The target is the bacterial cation tolerance protein CutA: MENRPIIVFITAPSNEIGKKIATTLVEGKLAACVNILGPVSSIYAWEGKICDDEEVLLIAKSRSGLFENQLIPAVKAIHPYEIPEIIALPVAMGLNSYLDWVLRETETDITGSPGE

The starting binder is an antibody Fv: VH: EVQLVESGGGLVQPGGSLRLSCAASGFNLGDYIMNWVRQAPGKGLEWVGEIIDVPGVTTTHYAESVKGRFTISRDDSKNSLYLQMNSLKTEDTAVYYCARQVEITNSRGLKVFYFDPWGQGTTVTVSS VL: DIVMTQTPLSLSVTPGQPASISCKSSQSLTQGSGLIVLNWVLQKPGQSPQRLIYEGSNRFSGVPDRFSGSGSGTDFTLKISRVEAEDVGVYYCMQMDYLVTFGQGTKLEIK

Here is the predicted structure of the unmutated complex.
């Protein structure tokens, strides 16, 4: 798995949970920045009914090497859903200085070079 | 039996430092979000902070009243939680509890978080 | 911070009589999913706090059925249908939506 910038989408059932997830990710260096957008209507089918839940959407800027074993567990530890939405897209292109900043801000012992 | 035991409390002067310990037994402390909660004499409960552990990464959050002065850490080899308190003030005088954050899934598949167990508490007195 | 306001701060109750404690939050504790992030905690004299009610209304195992919780949104109530001597202590509402906060506590005494 390449260690490249990614955009991570996370939905949360309140602005407060969204802030907690965002703060956890940024202070833990699991994301460089998290935007919190809301309110969002989440429309889906469940038990034969169309549901419409009010949620917030988090857009986290992170690196791919942290996604599966660090970012996902950190979100699941505080997220009130058993199966939360946590999905990622690779950054195909962007301002190089911004992407460099994302990688610097998500540099941890796990993502760092051996011996550093 | 699941148990938490705090220690390390005592008398300290304003501006001083003190480190509290919380020993866990009956469970692996690193599998749970752990919290510190304090109670000033004759006052109510006040959350101090939490530590969230995931493989290779640790994050902490603090109440504004202690941010920058207190640090929560853990030692997996001793199954222990710590609260390092620096630049202590008289208003930090309290009984300090550690608490394990646990969850129960309700009938709708949603996680309900709560504290269980709480430790017995250790007393910190900050006075001249 | 989410502010939790309890009323009354003190109750003195004759044994066998009911007691009622109100908790109001500065913002809704009912999340978009419907989850209620409000719990009740009891601290008996000389003891550490202990769990009582979760998600506004659910008793933990071992909690007598004379305890009941109700409410949603910003308004919550804890009731004891028949107060017993063992119920003395301080009752706290607490929220776990963002950074934990507690109400001021309600001291229950027997008169």
């Amino acid at each position: 798995m390449e260690n490249r910038p990614i955009i991570v989408f996370i939905t949360a059932p309140s602005n407060e949970i969204g802030k907690k997830i965002a703060t956890t990710l940024v202070e833990g260096k699991l994301a460089a920045c998290v935007n919190i957008l809301g309110p969002v209507s989440s429309i889906y089918a469940w038990e034969g009914k169309i549901c419409d839940d009010e949620e917030v959407l988090l857009i986290a800027k992170s690196r791919s090497g942290l996604f599966e074993n660090q970012l996902i567990p950190a979100v699941k530890a505080i997220h009130p859903y058993e199966i939360p939405e946590i999905i990622a897209l690779p950054v195909a292109m962007g301002l190089n200085s911004y992407l460099d900043w994302v990688l610097r801000e998500t540099e941890t012992d796990i993502t760092g070079s051996p011996g550093e | 039996e699941v148990q938490l035991v705090e220690s390390g409390g005592g008398l300290v002067q304003p501006g001083g430092s003190l480190r509290l310990s919380c020993a866990a037994s009956g469970f692996n402390l690193g599998d749970y979000i752990m919290n510190w909660v304090r109670q000033a004499p004759g006052k109510g409960l006040e959350w101090v902070g939490e530590i969230i552990d995931v493989p290779g990464v640790t994050t902490t959050h603090y109440a504004e009243s202690v941010k920058g002065r207190f640090t929560i850490s853990r030692d997996d080899s001793k199954n222990s939680l710590y609260l390092q308190m620096n630049s202590l003030k008289t208003e930090d005088t309290a009984v300090y509890y550690c608490a394990r954050q646990v969850e129960i899934t309700n009938s709708r598949g949603l996680k309900v978080f709560y504290f269980d167990p709480w430790g017995q508490g250790t007393t910190v007195t900050v006075s001249s | 911070d989410i502010v939790m306001t309890q009323t009354p701060l003190s109750l003195s109750v004759t044994p066998g009589q009911p007691a009622s404690i109100s908790c109001k939050s500065s913002q809704s504790l009912t999340q978009g999913s419907g989850l209620i992030v409000l719990n009740w905690v009891l601290q008996k004299p000389g003891q550490s706090p202990q769990r009582l009610i979760y998600e506004g209304s659910n008793r933990f195992s071992g909690v007598p059925d004379r305890f009941s919780g109700s409410g949603s949104g910003t308004d919550f109530t804890l009731k004891i249908s028949r107060v017993e001597a063992e119920d003395v202590g301080v009752y706290y509402c607490m929220q776990m939506d963002y950074l934990v906060t507690f109400g001021q506590g309600t001291k229950l005494e027997i008169k």

Binder residues carry HC or LC for heavy or light chain, and unprefixed residues belong to the target. Numbering is sequential along each chain, not by an antibody scheme.

The site includes helical stretches at E16 to G28 and P73 to I78, loops at P13 to S14 and H79 to E82, and nearby strand residues D53 to E55. Everything said here about binding, structures and outcomes alike, comes from computed predictions rather than measurements. Each candidate is made from, and compared with, the best design so far, called the working design.

## Candidate 1: HC 59

What does HC T59Y do to the starting design? It gives a far poorer predicted binder. HC T59, in CDR-H2, rests against T24 and G28. With tyrosine the complex cannot be modelled reliably, so there are no new contacts to inspect. The ring may be too large for a position so close to the helix.

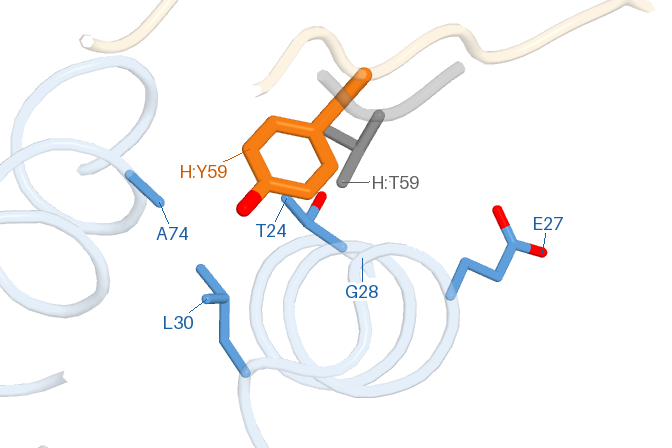
HC T59Y near T24, E27, G28, L30 and A74, with the old side chain gray, the new one orange and target residues blue. Dashes in these pictures mark polar contacts in a single prediction; only those that persist from model to model count as bonds in the text.

## Candidate 2: HC 111 and LC 31

How does HC K111E/LC Q31L fare? It underperforms in silico. HC K111, in CDR-H3, hydrogen bonds to the backbone of K76 and H79, while LC Q31 lies against P13 and S14. The candidate's placement is uncertain. Glutamate cannot donate hydrogen bonds to backbone carbonyls as lysine can, a plausible cause, though neither mutation is tested alone.

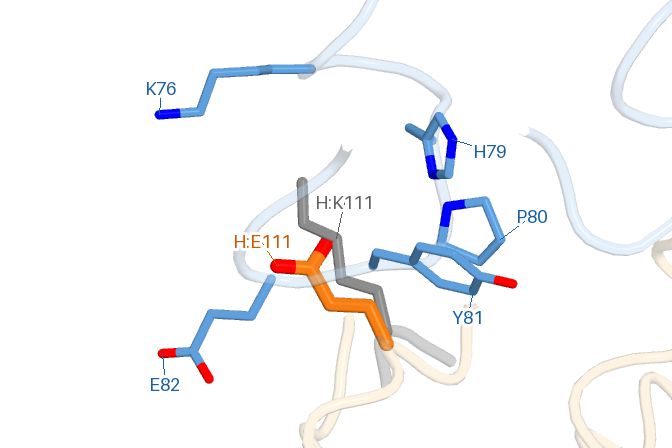
HC K111E beside K76 and the target loop from H79 to E82.

## Candidate 3: HC 57 and 113

What follows from HC V57G/F113N? The modelled interface deteriorates sharply, and no dependable binding arrangement emerges. In the working design, HC V57 touches G28, L30 and Q70, and HC F113 covers I78. Both mutations remove nonpolar surface that probably helps seat the heavy chain, but their effects cannot be separated.

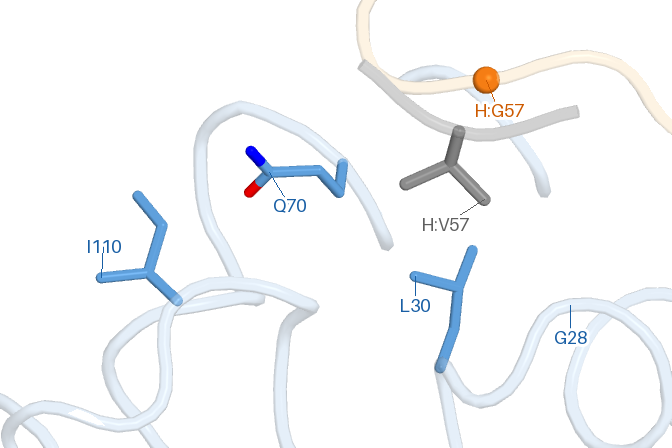
HC V57G with G28, L30, Q70 and I110.

## Candidate 4: LC 31 and 33

How does LC Q31A/S33R compare? It is a better predicted binder and becomes the working design. In CDR-L1, LC A31 keeps the contact with P13 but gives up S14. LC R33 lies against Y81, as serine did, and also reaches E55 to form a salt bridge. Elsewhere, LC L35 picks up P80 and HC V57 leaves G28. The charge pairing may drive the gain, although the smaller alanine could contribute.

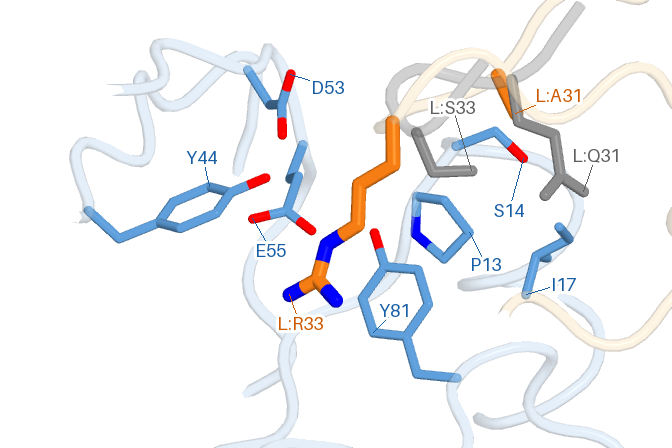
LC Q31A/S33R among P13, S14, I17, Y44, D53, E55 and Y81.

## Candidate 5: HC 59

What happens with HC T59K? This candidate underperforms in silico. Lysine retains threonine's contacts with T24 and E27 and adds a salt bridge to E27, but LC Y98 loses touch with K19. Together with the tyrosine result, this suggests that a large side chain fits poorly here, even with a complementary charge.

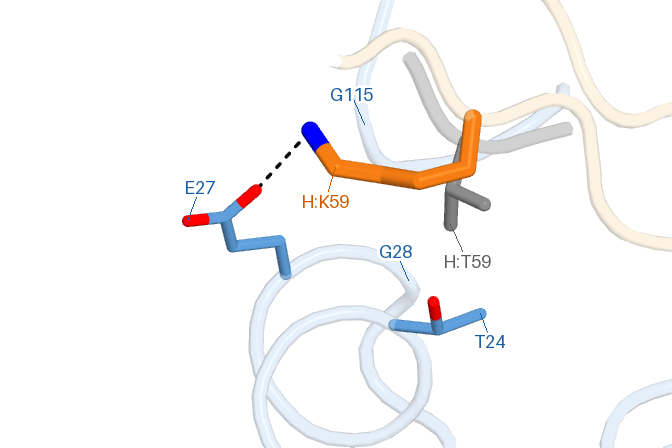
HC T59K with T24, E27, G28 and G115.

## Candidate 6: HC 54 and LC 32

Where does HC V54D/LC G32W stand? It is a much poorer predicted binder. HC V54 ordinarily sits on the nonpolar P73 and A74, and LC G32 shares a backbone hydrogen bond with P13. The new model is too uncertain to show contacts. Burying a charge, crowding a close backbone approach, or both could be responsible.

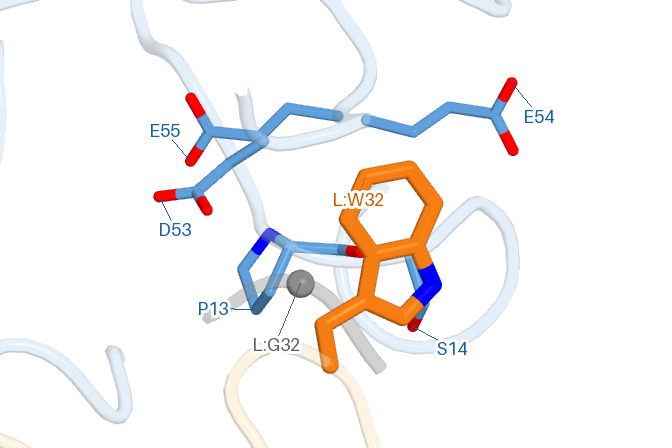
LC G32W near P13, S14, D53, E54 and E55.

## Candidate 7: HC 33 and LC 98

What is the effect of HC I33L/LC Y98W? Predicted binding is about the same, and neither mutation is kept. Leucine, like isoleucine, only grazes A77 and I78. In CDR-L3, tryptophan preserves tyrosine's packing against E16, K19 and K20 and extends to T23, while HC H61 gains a hydrogen bond to E27. These additions bring no evident advantage.

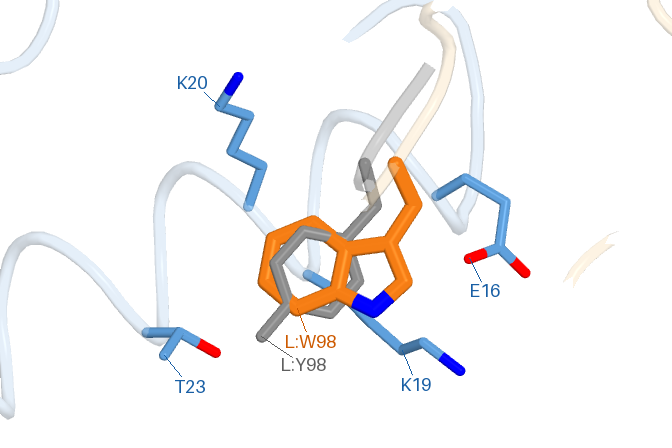
LC Y98W alongside E16, K19, K20 and T23.

## Candidate 8: HC 59, HC 110 and LC 33

How does HC T59S/HC L110G/LC R33N perform? It underperforms heavily in silico, with no trustworthy placement on the target. The mutations shorten the side chains that meet T24 and E27 (HC T59), Y81 (HC L110), and E55 and Y81 (LC R33). Uncovering Y81 may be costly, but no single mutation can be blamed.

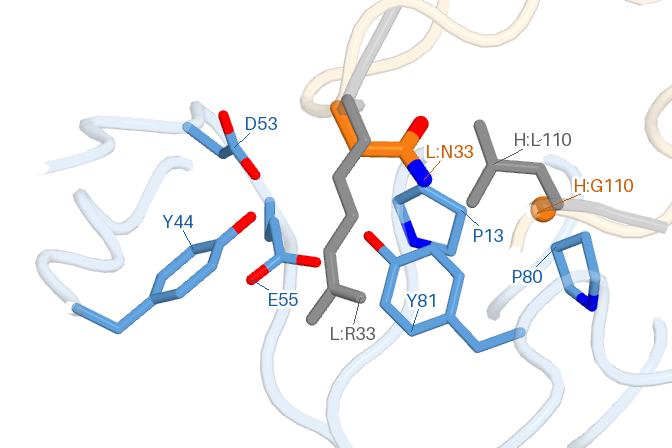
LC R33N and HC L110G with P13, Y44, D53, E55, P80 and Y81.

## Candidate 9: HC 55

What comes of HC P55A? The modelled interface improves, and the mutation is carried forward. Proline only brushes N69 and Q70, whereas alanine settles against P73, and HC V57 regains G28. Removing proline's backbone constraint probably lets CDR-H2 fit the surface more closely.

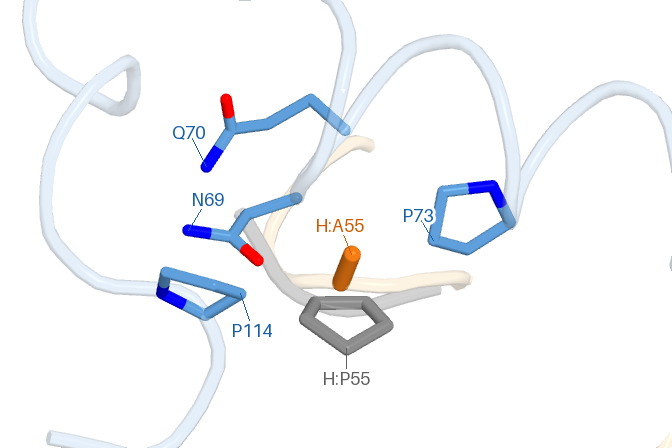
HC P55A near N69, Q70, P73 and P114.

## Candidate 10: HC 112 and LC 98

How does HC V112H/LC Y98F turn out? It outperforms the working design in silico and replaces it. Neither residue at HC 112 makes lasting contact with the target. LC F98 still lies along E16, K19 and K20, and packs against T23 where tyrosine made a hydrogen bond, so the hydroxyl appears dispensable.

Elsewhere, HC K111 gains contact with Y81 and LC L35 with P13, while hydrogen bonds disappear from HC H61 to T23, HC T105 to E82 and LC Q27 to E16. These mixed changes do not reveal which mutation helps.

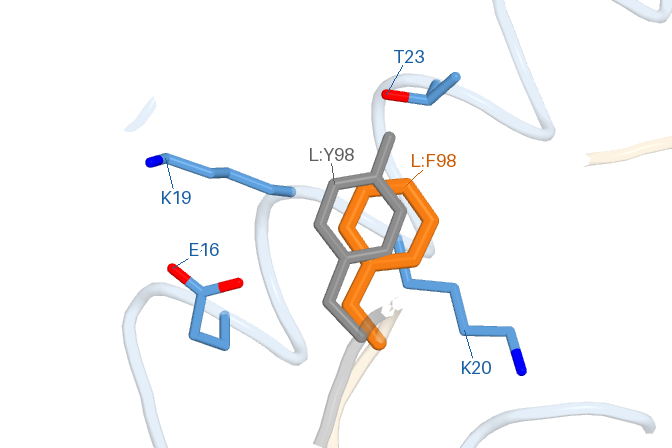
LC Y98F with E16, K19, K20 and T23.

## Candidate 11: LC 33

What does LC R33N do on its own? The result is a poorer predicted binder. Asparagine touches D53 and Y81 and hydrogen bonds to Y81, but the E55 salt bridge is gone. LC L35 also loses P13, although LC Q27 recovers its bond to E16. A long, positive side chain seems better suited to this acidic strand.

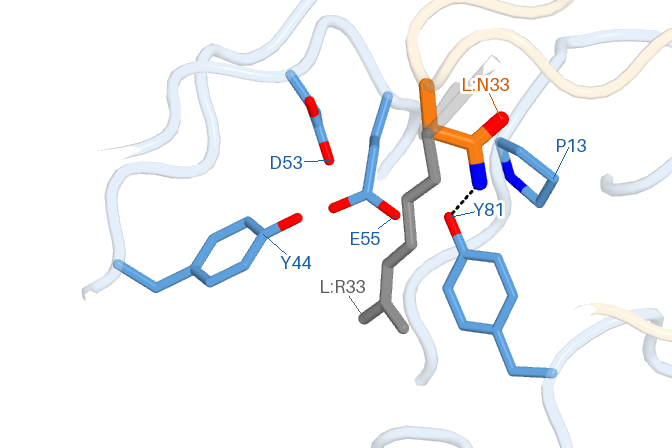
LC R33N among P13, Y44, D53, E55 and Y81.

## Candidate 12: LC 98

And LC F98R? It performs about equally in silico, so phenylalanine stays. Arginine keeps the packing against E16, K19 and K20, loses T23 and forms a salt bridge with E16. The new charge pair may offset the loss of the ring.

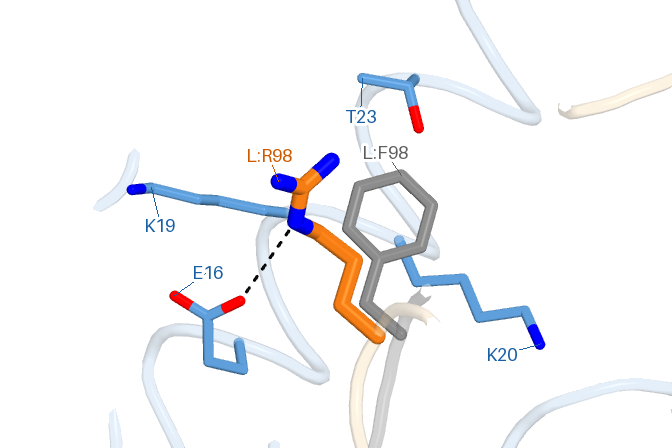
LC F98R beside E16, K19, K20 and T23.

## Candidate 13: LC 31, 32 and 98

What results from LC A31D/G32A/F98L? The modelled interface deteriorates greatly. LC D31 and LC A32 both touch P13, but glycine's backbone hydrogen bond to it is lost. Leucine keeps E16 and K20 while dropping K19 and T23.

LC L35 leaves P13 and P80, and LC D97 trades packing against E16 for an unfavorable approach of like charges. New bonds from LC R33 to D53 and Y81 evidently do not compensate. The light chain loops seem to shift, and any of the mutations could contribute.

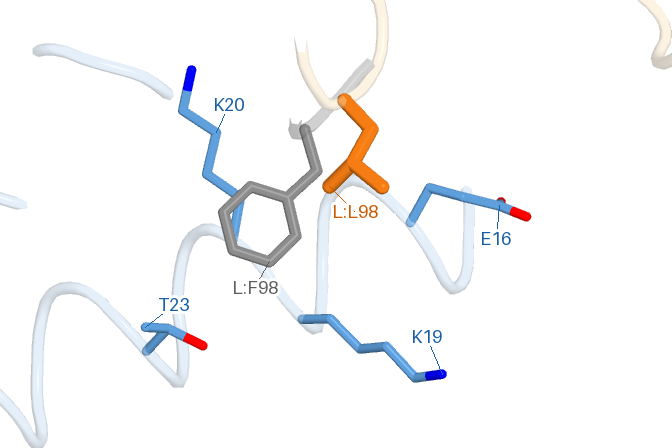
LC F98L with E16, K19, K20 and T23.

## Candidate 14: HC 54 and 59

How does HC V54D/T59N compare? It is a far poorer predicted binder. Aspartate holds P73 but loses A74, and asparagine holds T24 but loses E27. Both candidates containing HC V54D fall far behind, which suggests that charge suits this nonpolar patch badly, though neither isolates the mutation.

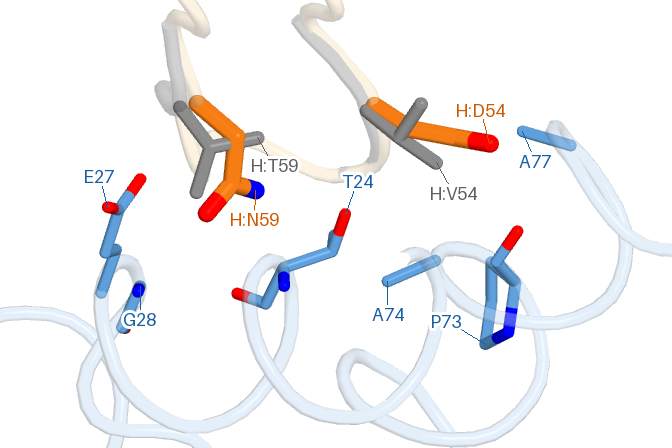
HC V54D/T59N with T24, E27, G28, P73, A74 and A77.

## Candidate 15: LC 97

What does LC D97K bring? The modelled interface deteriorates. Aspartate hydrogen bonds to S14 and rests against E16. Lysine stays against E16 and forms a salt bridge with it, but loses the S14 bond, and neighboring LC F98 parts from K19 and T23. The longer side chain may disturb CDR-L3 more than its charge helps.

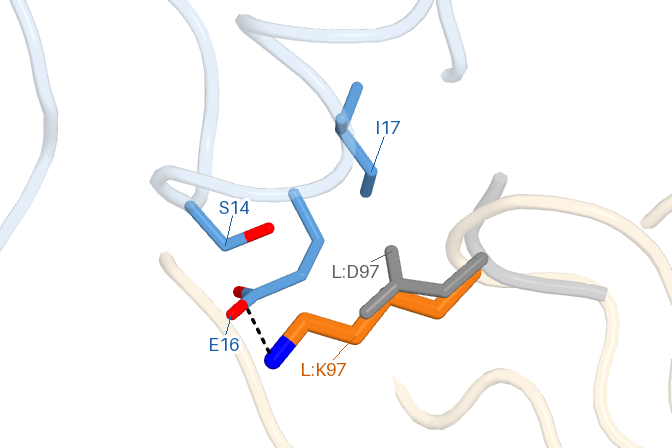
LC D97K near S14, E16 and I17.

## Candidate 16: HC 111, LC 33 and LC 97

How does HC K111R/LC R33K/LC D97A fare? It outperforms in silico, and all three mutations are kept. HC R111 preserves the hydrogen bonds to the backbone of K76, H79 and P80, and packs against P80 and E82 rather than P80 and Y81. LC K33 retains Y81 without the E55 salt bridge, and LC A97 retains E16 without the S14 bond.

The contacts alone do not explain the gain. Removing a negative charge beside E16 without adding bulk is one possibility, but no mutation is isolated.

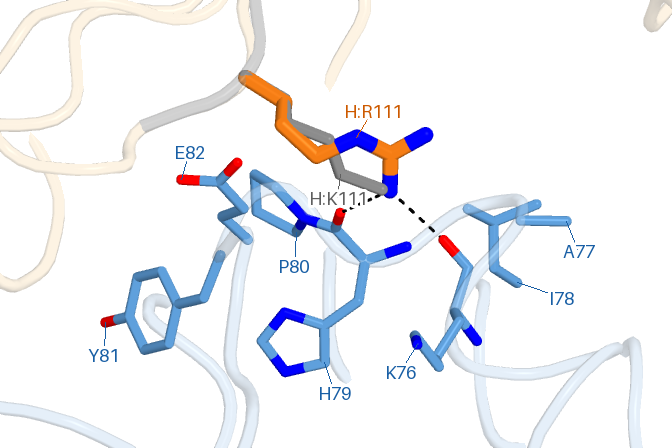
HC K111R alongside the target stretch from K76 to E82.

## What this target wants

Candidate 16 is the best of the series and a far better predicted binder than the start. It carries HC P55A/K111R/V112H and LC Q31A/S33K/D97A/Y98F.

Its sequence is: VH: EVQLVESGGGLVQPGGSLRLSCAASGFNLGDYIMNWVRQAPGKGLEWVGEIIDVAGVTTTHYAESVKGRFTISRDDSKNSLYLQMNSLKTEDTAVYYCARQVEITNSRGLRHFYFDPWGQGTTVTVSS VL: DIVMTQTPLSLSVTPGQPASISCKSSQSLTAGKGLIVLNWVLQKPGQSPQRLIYEGSNRFSGVPDRFSGSGSGTDFTLKISRVEAEDVGVYYCMQMAFLVTFGQGTKLEIK

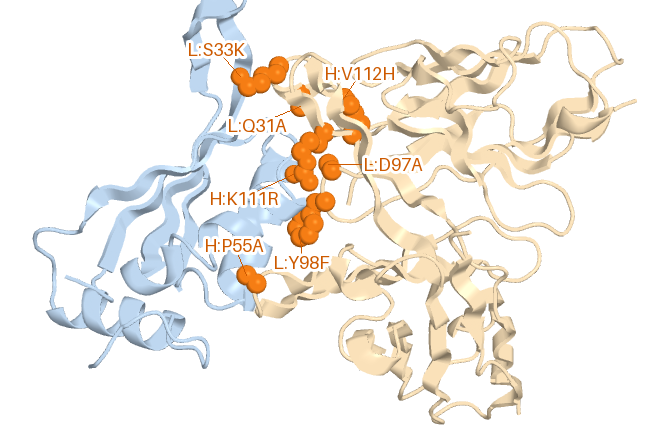
The final complex, with the target pale blue, the binder pale orange and side chains that differ from the start as orange spheres.

On the heavy chain, the predictions favor nonpolar cover: HC V54 and HC A55 around P73, HC V57 at G28 and L30, HC F113 on I78 and HC L110 on Y81. Apart from HC A55, that evidence comes from combined mutations. They also favor compact threonine at HC 59 against T24, and a long, positive hydrogen bond donor at HC 111 for the backbone of K76 and H79. The salt bridge from HC E50 to K20 appears in both starting and final models but is untested.

On the light chain, they favor alanine at LC 31 and glycine at LC 32 beside P13, arginine or lysine at LC 33 over Y81, and a small residue at LC 97 beside E16. LC 98 does best with enough reach to span E16, K19 and K20, which an aromatic ring or arginine supplies.

The predictions argue against bulk at HC 59 and lysine at LC 97 and, less directly, against acidic residues at HC 54 or HC 111, replacing LC G32, and trimming the nonpolar contacts. A new salt bridge alone does not ensure better predicted binding, as the neighboring packing appears to matter too.